The target is the DUF2969 domain-containing protein from Secundilactobacillus.

Target sequence: MSKKNQPIGVAIDEVQQGELTVLQVSIKDDVIGVIKPLDKTFEVDIEGDQPVKVKTQDDGIEYLIQAYNLHH

Starting binder: SRIEVSVDEETEKVIMAIVEEFYEKVKEVRKKYPGDEKADREVILEMWAEGIKILKEKYPDNRFAVYYFLFQFGEAIN

Computed backbone of the complex, before any changes:
């Protein structure tokens, strides 16, 4: 049986807020957090938590998936 | 626009082999130190860091490999 690329339950949506591109990360159709650009960094926001700053978008996505795993 | 995280079949096989190996290490810690939340957290963090390092080195142009690993490892340990 040939296996095609199988998406996992992680999705990344680009949402425009004015000129800013905000990333909205979802796991199993639930939004787990957003990544907002700042001048030289990115801000990772999880509802109920204080914002965290990361150097790249990739770091932000990794942080969100790890945080999700710690709360399961 | 929306991007769903996926990897090709060959990459998936590599990632799942790492997940299985690292989950075995987690199970060993859980067996040796049953109920020890500190030991559990420590091995999980170690396996995350190691997996990220391996996959960034092996697939430097495929950021989805890391995201795929993190999700699948999370499913295995939870």
């Amino acid at each position: 049986m040939s296996k095609k690329n199988q998406p996992i339950g992680v999705a990344i949506d680009e949402v425009q807020q004015g000129e800013l591109t905000v990333l909205q990360v979802s796991i199993k159709d639930d939004v787990i957090g957003v990544i907002k650009p700042l001048d030289k960094t990115f801000e990772v926001d999880i509802e109920g938590d204080q914002p965290v700053k990361v150097k790249t978008q990739d770091d932000g996505i990794e942080y969100l998936i790890q945080a999700y795993n710690l709360h399961h | 626009s929306r991007i769903e995280v996926s990897v090709d079949e060959e990459t998936e096989k590599v990632i799942m082999a790492i997940v299985e190996e690292f989950y075995e290490k987690v199970k060993e810690v859980r067996k040796k130190y049953p109920g020890d939340e500190k030991a559990d957290r420590e091995v999980i963090l170690e396996m995350w860091a190691e997996g990220i390092k391996i996959l960034k080195e092996k697939y430097p142009d495929n950021r989805f490999a890391v995201y795929y690993f993190l999700f699948q490892f999370g499913e295995a340990i939870n």

All structures and outcomes here are computed predictions, and none has been checked by experiment.

## Glu4 and Phe71

Problem: Binder Glu4, on the opening strand, touches target Pro7. Binder Phe71, on the third helix, meets target Ile8, Val10, Ile27 and Lys28. What follows from Glu4 to Ile with Phe71 to Tyr?

Solution: The candidate ranks better and becomes the current lead, carrying both replacements forward. Ile4 rests on target Ala11, and Tyr71 adds target Gly9 to the ring's contacts. Isoleucine suits strands and nonpolar neighbours, but this pairing cannot assign credit.

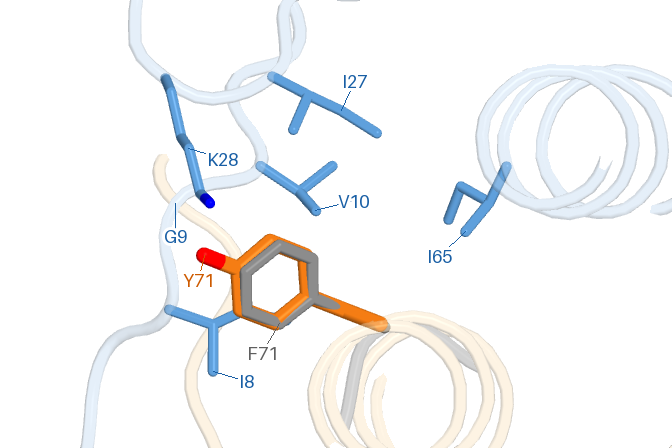
Phe71 to Tyr, with the old side chain gray, the new one orange, and target residues including Ile8, Val10 and Ile27 blue. The close-ups each come from a single predicted structure, whose polar contacts are dashed; the text follows the consensus of the predictions, so the two can differ.

## Arg2 and Ile3

Problem: Binder Arg2 touches target Ala11 and forms a salt bridge with Asp13, while binder Ile3 hydrogen-bonds to target Ile12, backbone to backbone. How does Arg2 to Met with Ile3 to Leu fare?

Solution: It ranks level with the current lead, which stays. Met2 touches both partners without the bridge, and Leu3 keeps the backbone bond, suggesting that strand pairing matters more than charge here.

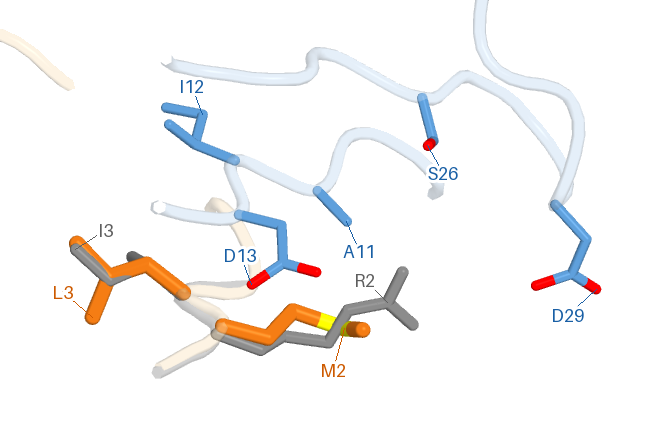
Arg2 to Met and Ile3 to Leu beside target Ala11, Ile12 and Asp13.

## Lys56 and Glu75

Problem: Binder Lys56, on the second helix, and Glu75, on the third, form salt bridges with target Glu62 and Lys28 respectively. What about Lys56 to Tyr with Glu75 to Phe?

Solution: Predicted affinity is far lower. Tyr56 hydrogen-bonds to target Glu62, but Phe75 only grazes target Lys28, which also loses contact with binder Tyr71. Neutral rings probably substitute poorly for one or both charges.

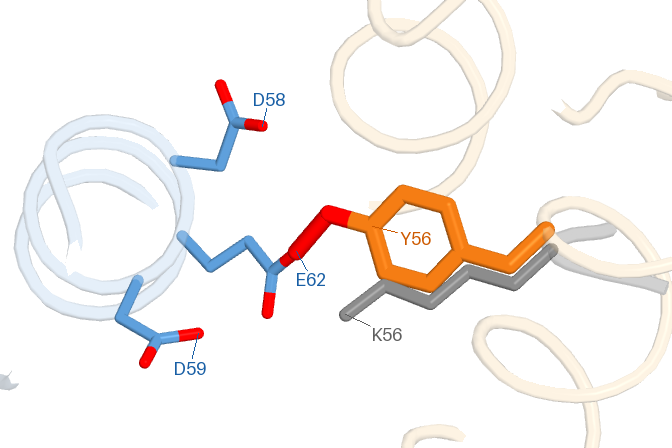
Lys56 to Tyr near target Asp59 and Glu62.

## Asp8 and Tyr68

Problem: Binder loop residue Asp8 brushes target Lys4, Asn5 and Gln6, and third-helix Tyr68 lies against target Gln6 and Ile8. What do Asp8 to Ser and Tyr68 to Arg do?

Solution: The candidate comes out behind in the prediction. Ser8 has no lasting partner, and Arg68 hydrogen-bonds to the backbone of target Ile8. Binder Val5 loses its hold on Ile8, so disturbed pairing along this loop may be responsible.

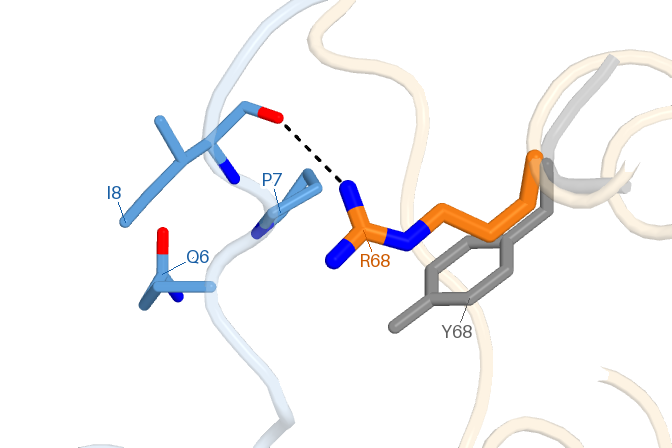
Tyr68 to Arg beside target Gln6, Pro7 and Ile8.

## Arg63 and Tyr71

Problem: On the binder's third helix, Arg63 forms a salt bridge with target Asp58, and Tyr71 covers the patch around target Val10. Where does Arg63 to Met with Tyr71 to Val rank?

Solution: It ranks far worse. Met63 touches Asp58 without pairing charges. Val71 reaches target Ile65 but leaves Gly9, Ile27 and Lys28, and two backbone bonds to the target's loop disappear. Either the lost charge or the missing ring could contribute.

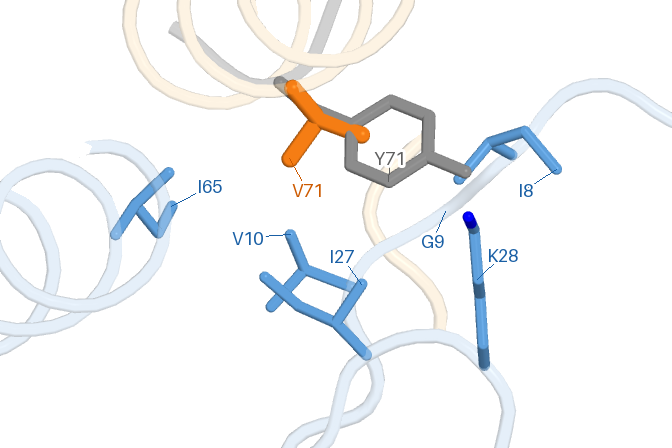
Tyr71 to Val among target Ile8, Val10, Ile27 and Ile65.

## Tyr67

Problem: Binder Tyr67, on the third helix, hydrogen-bonds to target Asp58 and leans on Ile61, Glu62 and Ile65. What does Tyr67 to Trp change?

Solution: Predicted affinity is about the same. Trp67 loses the hydrogen bond but keeps those neighbours and reaches target Ile12, so the site seems to accommodate a larger ring.

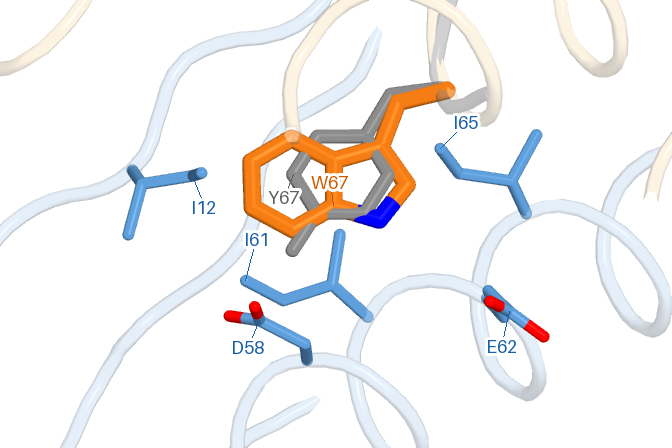
Tyr67 to Trp near target Ile12, Asp58, Ile61 and Ile65.

## Val5 and Tyr67

Problem: Binder Val5, just past the strand, meets target Ile8 and Val10 through backbone bonds and side-chain contact. How does Val5 to Ala fare alongside Tyr67 to Phe, at the position bonded to target Asp58?

Solution: The candidate ranks worse. Ala5 keeps the same partners, and Phe67 loses the hydrogen bond. Since tryptophan does without that bond, alanine's smaller nonpolar surface is the likelier cause, though it is not tested alone.

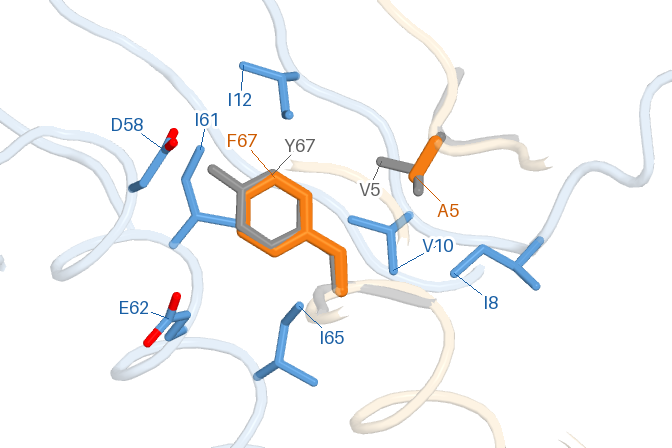
Val5 to Ala and Tyr67 to Phe with target Ile8, Val10, Asp58 and Ile65.

## Arg63

Problem: Binder Arg63 both touches target Asp58 and pairs with its charge. What comes of Arg63 to Lys?

Solution: The prediction is essentially unchanged. Lys63 preserves the salt bridge, so either positive side chain appears to serve.

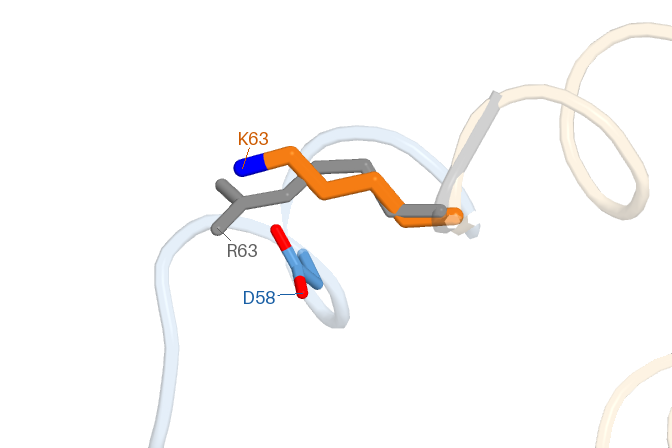
Arg63 to Lys beside target Asp58.

## Tyr67 again

Problem: Binder Tyr67 lies along the target helix from Asp58 to Ile65. What happens with Tyr67 to Leu?

Solution: The candidate ties with the current lead. Leu67 still meets target Ile61, Glu62 and Ile65, suggesting that nonpolar bulk suffices without a ring or hydroxyl.

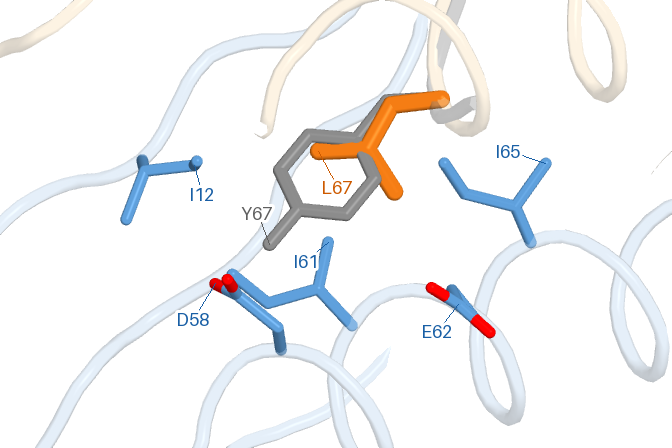
Tyr67 to Leu facing target Ile61, Glu62 and Ile65.

## Val7

Problem: Binder loop residue Val7 shares a backbone hydrogen bond with target Gln6. How does Val7 to Leu compare?

Solution: Predicted affinity is lower. Leu7 makes no consistent contact, and binder Glu12 and Tyr68 also lose target Gln6. The differently branched side chain may shift the loop's backbone.

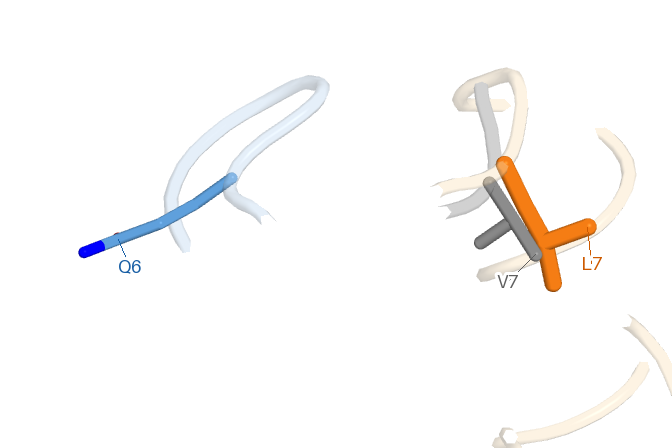
Val7 to Leu near target Gln6.

## Arg63 and Tyr71 again

Problem: Binder Arg63 pairs with target Asp58, while binder Tyr71 spans target Ile8 through Val10, Ile27 and Lys28. What about Arg63 to Asn with Tyr71 to Ile?

Solution: This comes out far behind in the prediction. Asn63 scarcely reaches Asp58, Ile71 trades target Gly9 and Lys28 for Ile65, and binder Val5 lets go of target Ile8. Again, charge and ring vanish together, so their effects cannot be separated.

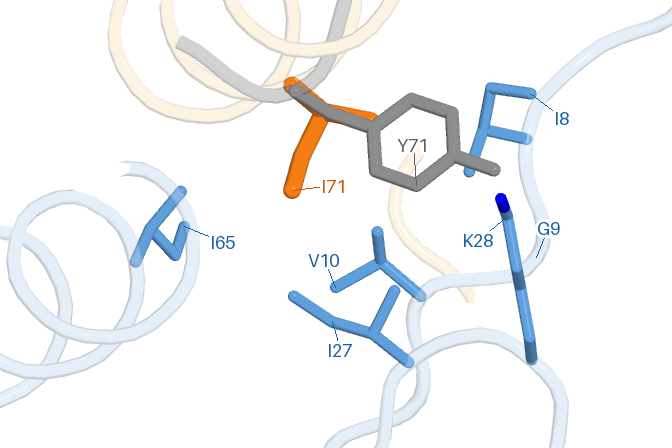
Tyr71 to Ile among target Ile8, Val10, Ile27 and Ile65.

## Tyr71

Problem: Binder Tyr71 sits against target Ile8, Gly9, Val10, Ile27 and Lys28. What does Tyr71 to Phe do by itself?

Solution: It ranks about the same, with the same contacts. The hydroxyl appears dispensable, which points to Ile4 as the likelier source of the first candidate's gain.

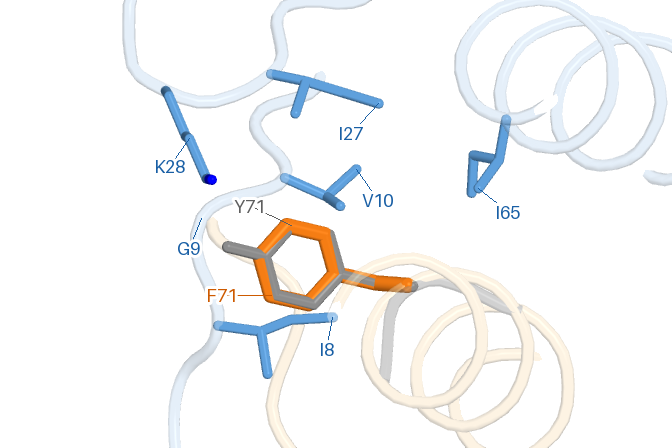
Tyr71 to Phe beside target Ile8, Gly9, Val10 and Ile27.

## Glu9 and Asn78

Problem: Binder Glu9, on the first helix, shares a backbone bond with target Lys4, and the binder's terminal Asn78 touches target His72. How do Glu9 to Pro and Asn78 to Lys fare?

Solution: Predicted affinity holds steady. Pro9 rests against Lys4 without the bond, and Lys78 sits near the like-charged target Lys28. These peripheral contacts may count for little.

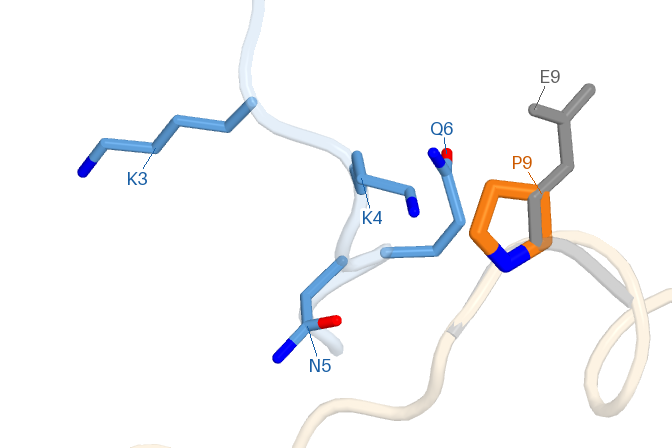
Glu9 to Pro near target Lys3, Lys4, Asn5 and Gln6.

## Lys56 and Leu70

Problem: Binder Lys56 pairs with target Glu62, and binder Leu70, on the third helix, touches target Glu62, Ile65 and Gln66. What follows from Lys56 to Arg with Leu70 to Ala?

Solution: The candidate ranks worse. Arg56 bridges both target Asp59 and Glu62. Ala70 keeps a backbone bond to target Asn69, but of leucine's side-chain partners only Ile65 remains. Lost bulk is the more plausible cause.

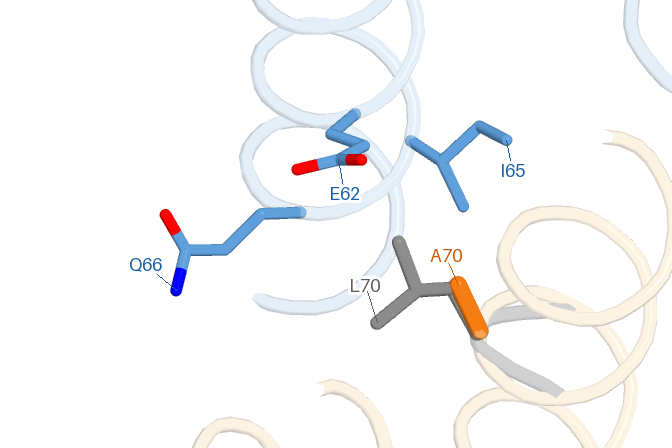
Leu70 to Ala facing target Glu62, Ile65 and Gln66.

## Arg63 and Tyr68

Problem: Binder Arg63 bridges to target Asp58, and binder Tyr68 touches target Gln6 and Ile8. Where does Arg63 to Val with Tyr68 to Asn land?

Solution: It falls behind in the prediction. Val63 touches Asp58 without a bridge, and Asn68 keeps only Ile8; either could cost something. The drop is milder than when Arg63 and Tyr71 change together, hinting that the ring at 71 matters in those candidates.

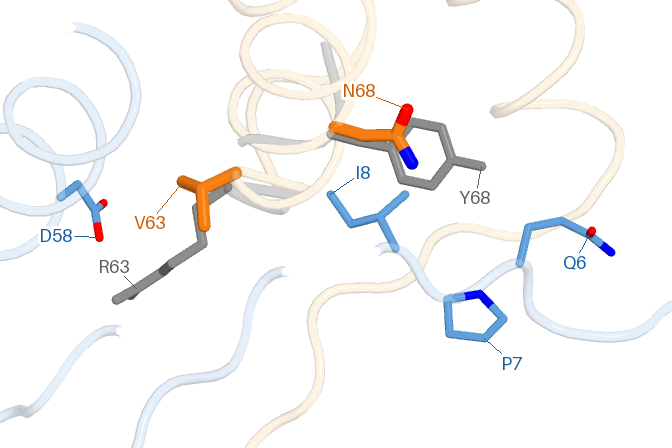
Arg63 to Val and Tyr68 to Asn with target Gln6, Ile8 and Asp58.

## Arg2 and Tyr71

Problem: Binder Arg2 meets target Ala11 and Asp13, and binder Tyr71 covers the Val10 patch. What comes of Arg2 to Ile with Tyr71 to Phe?

Solution: The ranking hardly moves. Ile2 touches only Asp13, and Phe71 keeps the ring's contacts, again suggesting that the bridge and hydroxyl are optional.

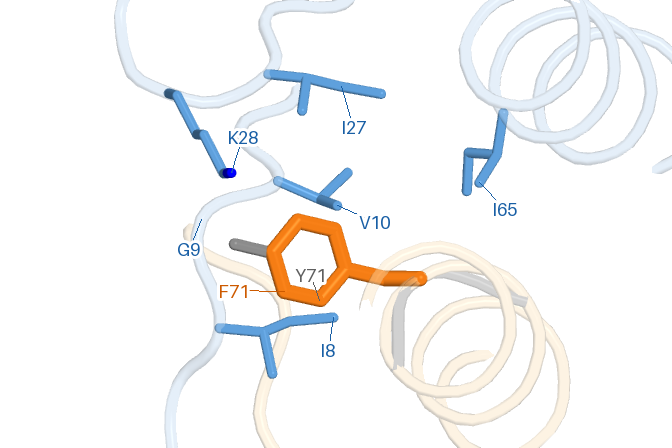
Tyr71 to Phe among target Ile8, Val10, Ile27 and Lys28.

## Arg2

Problem: Binder Arg2 lies across target Ala11 and pairs with Asp13. How does Arg2 to Phe fare?

Solution: Predicted affinity stays about level. Phe2 touches both residues without a salt bridge, so this strand position seems tolerant of varied chemistry.

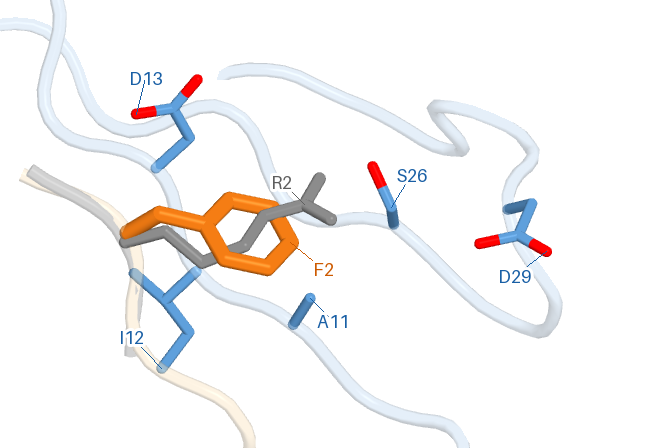
Arg2 to Phe beside target Ala11 and Asp13.

## Trp48

Problem: Binder Trp48, on the second helix, lies against target Gln66, Asn69 and Leu70. What does Trp48 to Gln do?

Solution: The candidate comes out ahead in the prediction and becomes the current lead. Gln48 touches target Gln66 and hydrogen-bonds to Asn69. Binder Ile44 and Leu45 now reach target Leu70, and binder Ile52 reaches target Gln66. The slimmer amide probably suits its polar neighbours and lets the helices settle closer.

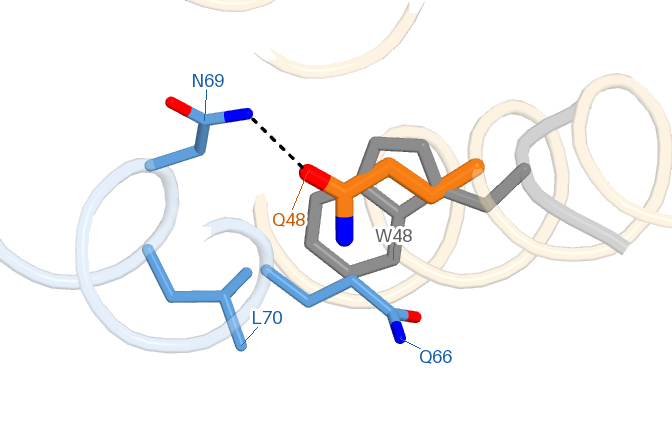
Trp48 to Gln beside target Gln66, Asn69 and Leu70.

## What the predictions favor

The best design carries Glu4 to Ile, Trp48 to Gln and Phe71 to Tyr. It ranks far better than the start, and its predicted interface is confident.

Final binder: SRIIVSVDEETEKVIMAIVEEFYEKVKEVRKKYPGDEKADREVILEMQAEGIKILKEKYPDNRFAVYYFLYQFGEAIN

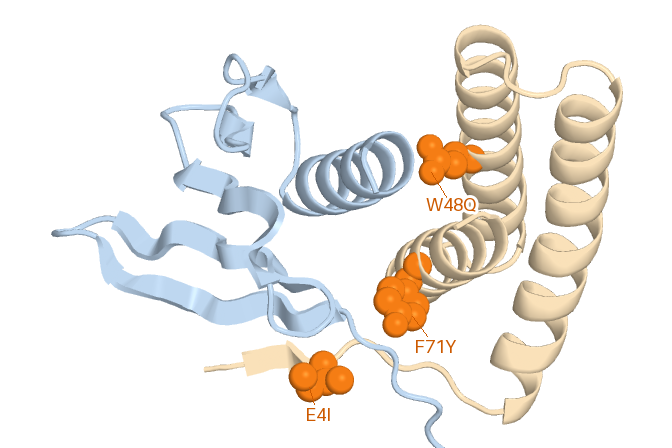
The final complex, with the target pale blue, the binder pale orange and the side chains that differ from the start as orange spheres.

Along target Gln6 to Glu14, the predictions favor backbone pairing with the binder's opening strand and loop. Valine suits binder position 7, and probably 5, with isoleucine the likely preference at 4. Position 2 is permissive.

Against the target helix, they favor glutamine over tryptophan at binder position 48 and a sizeable nonpolar side chain at 67. Paired replacements suggest keeping leucine at 70, tyrosine at 68, and an aromatic ring at 71 for target Ile8, Val10 and Ile27. They also suggest retaining positive charges at binder 56 and 63, facing target Glu62 and Asp58, and a negative one at 75, facing target Lys28.

The changes to avoid are those that accompany lower predicted affinity: shrinking the binder's side chains at 5, 70 or 71, swapping the charges at 56 and 75 for rings, or loosening the backbone bonds to target Gln6 and Ile8.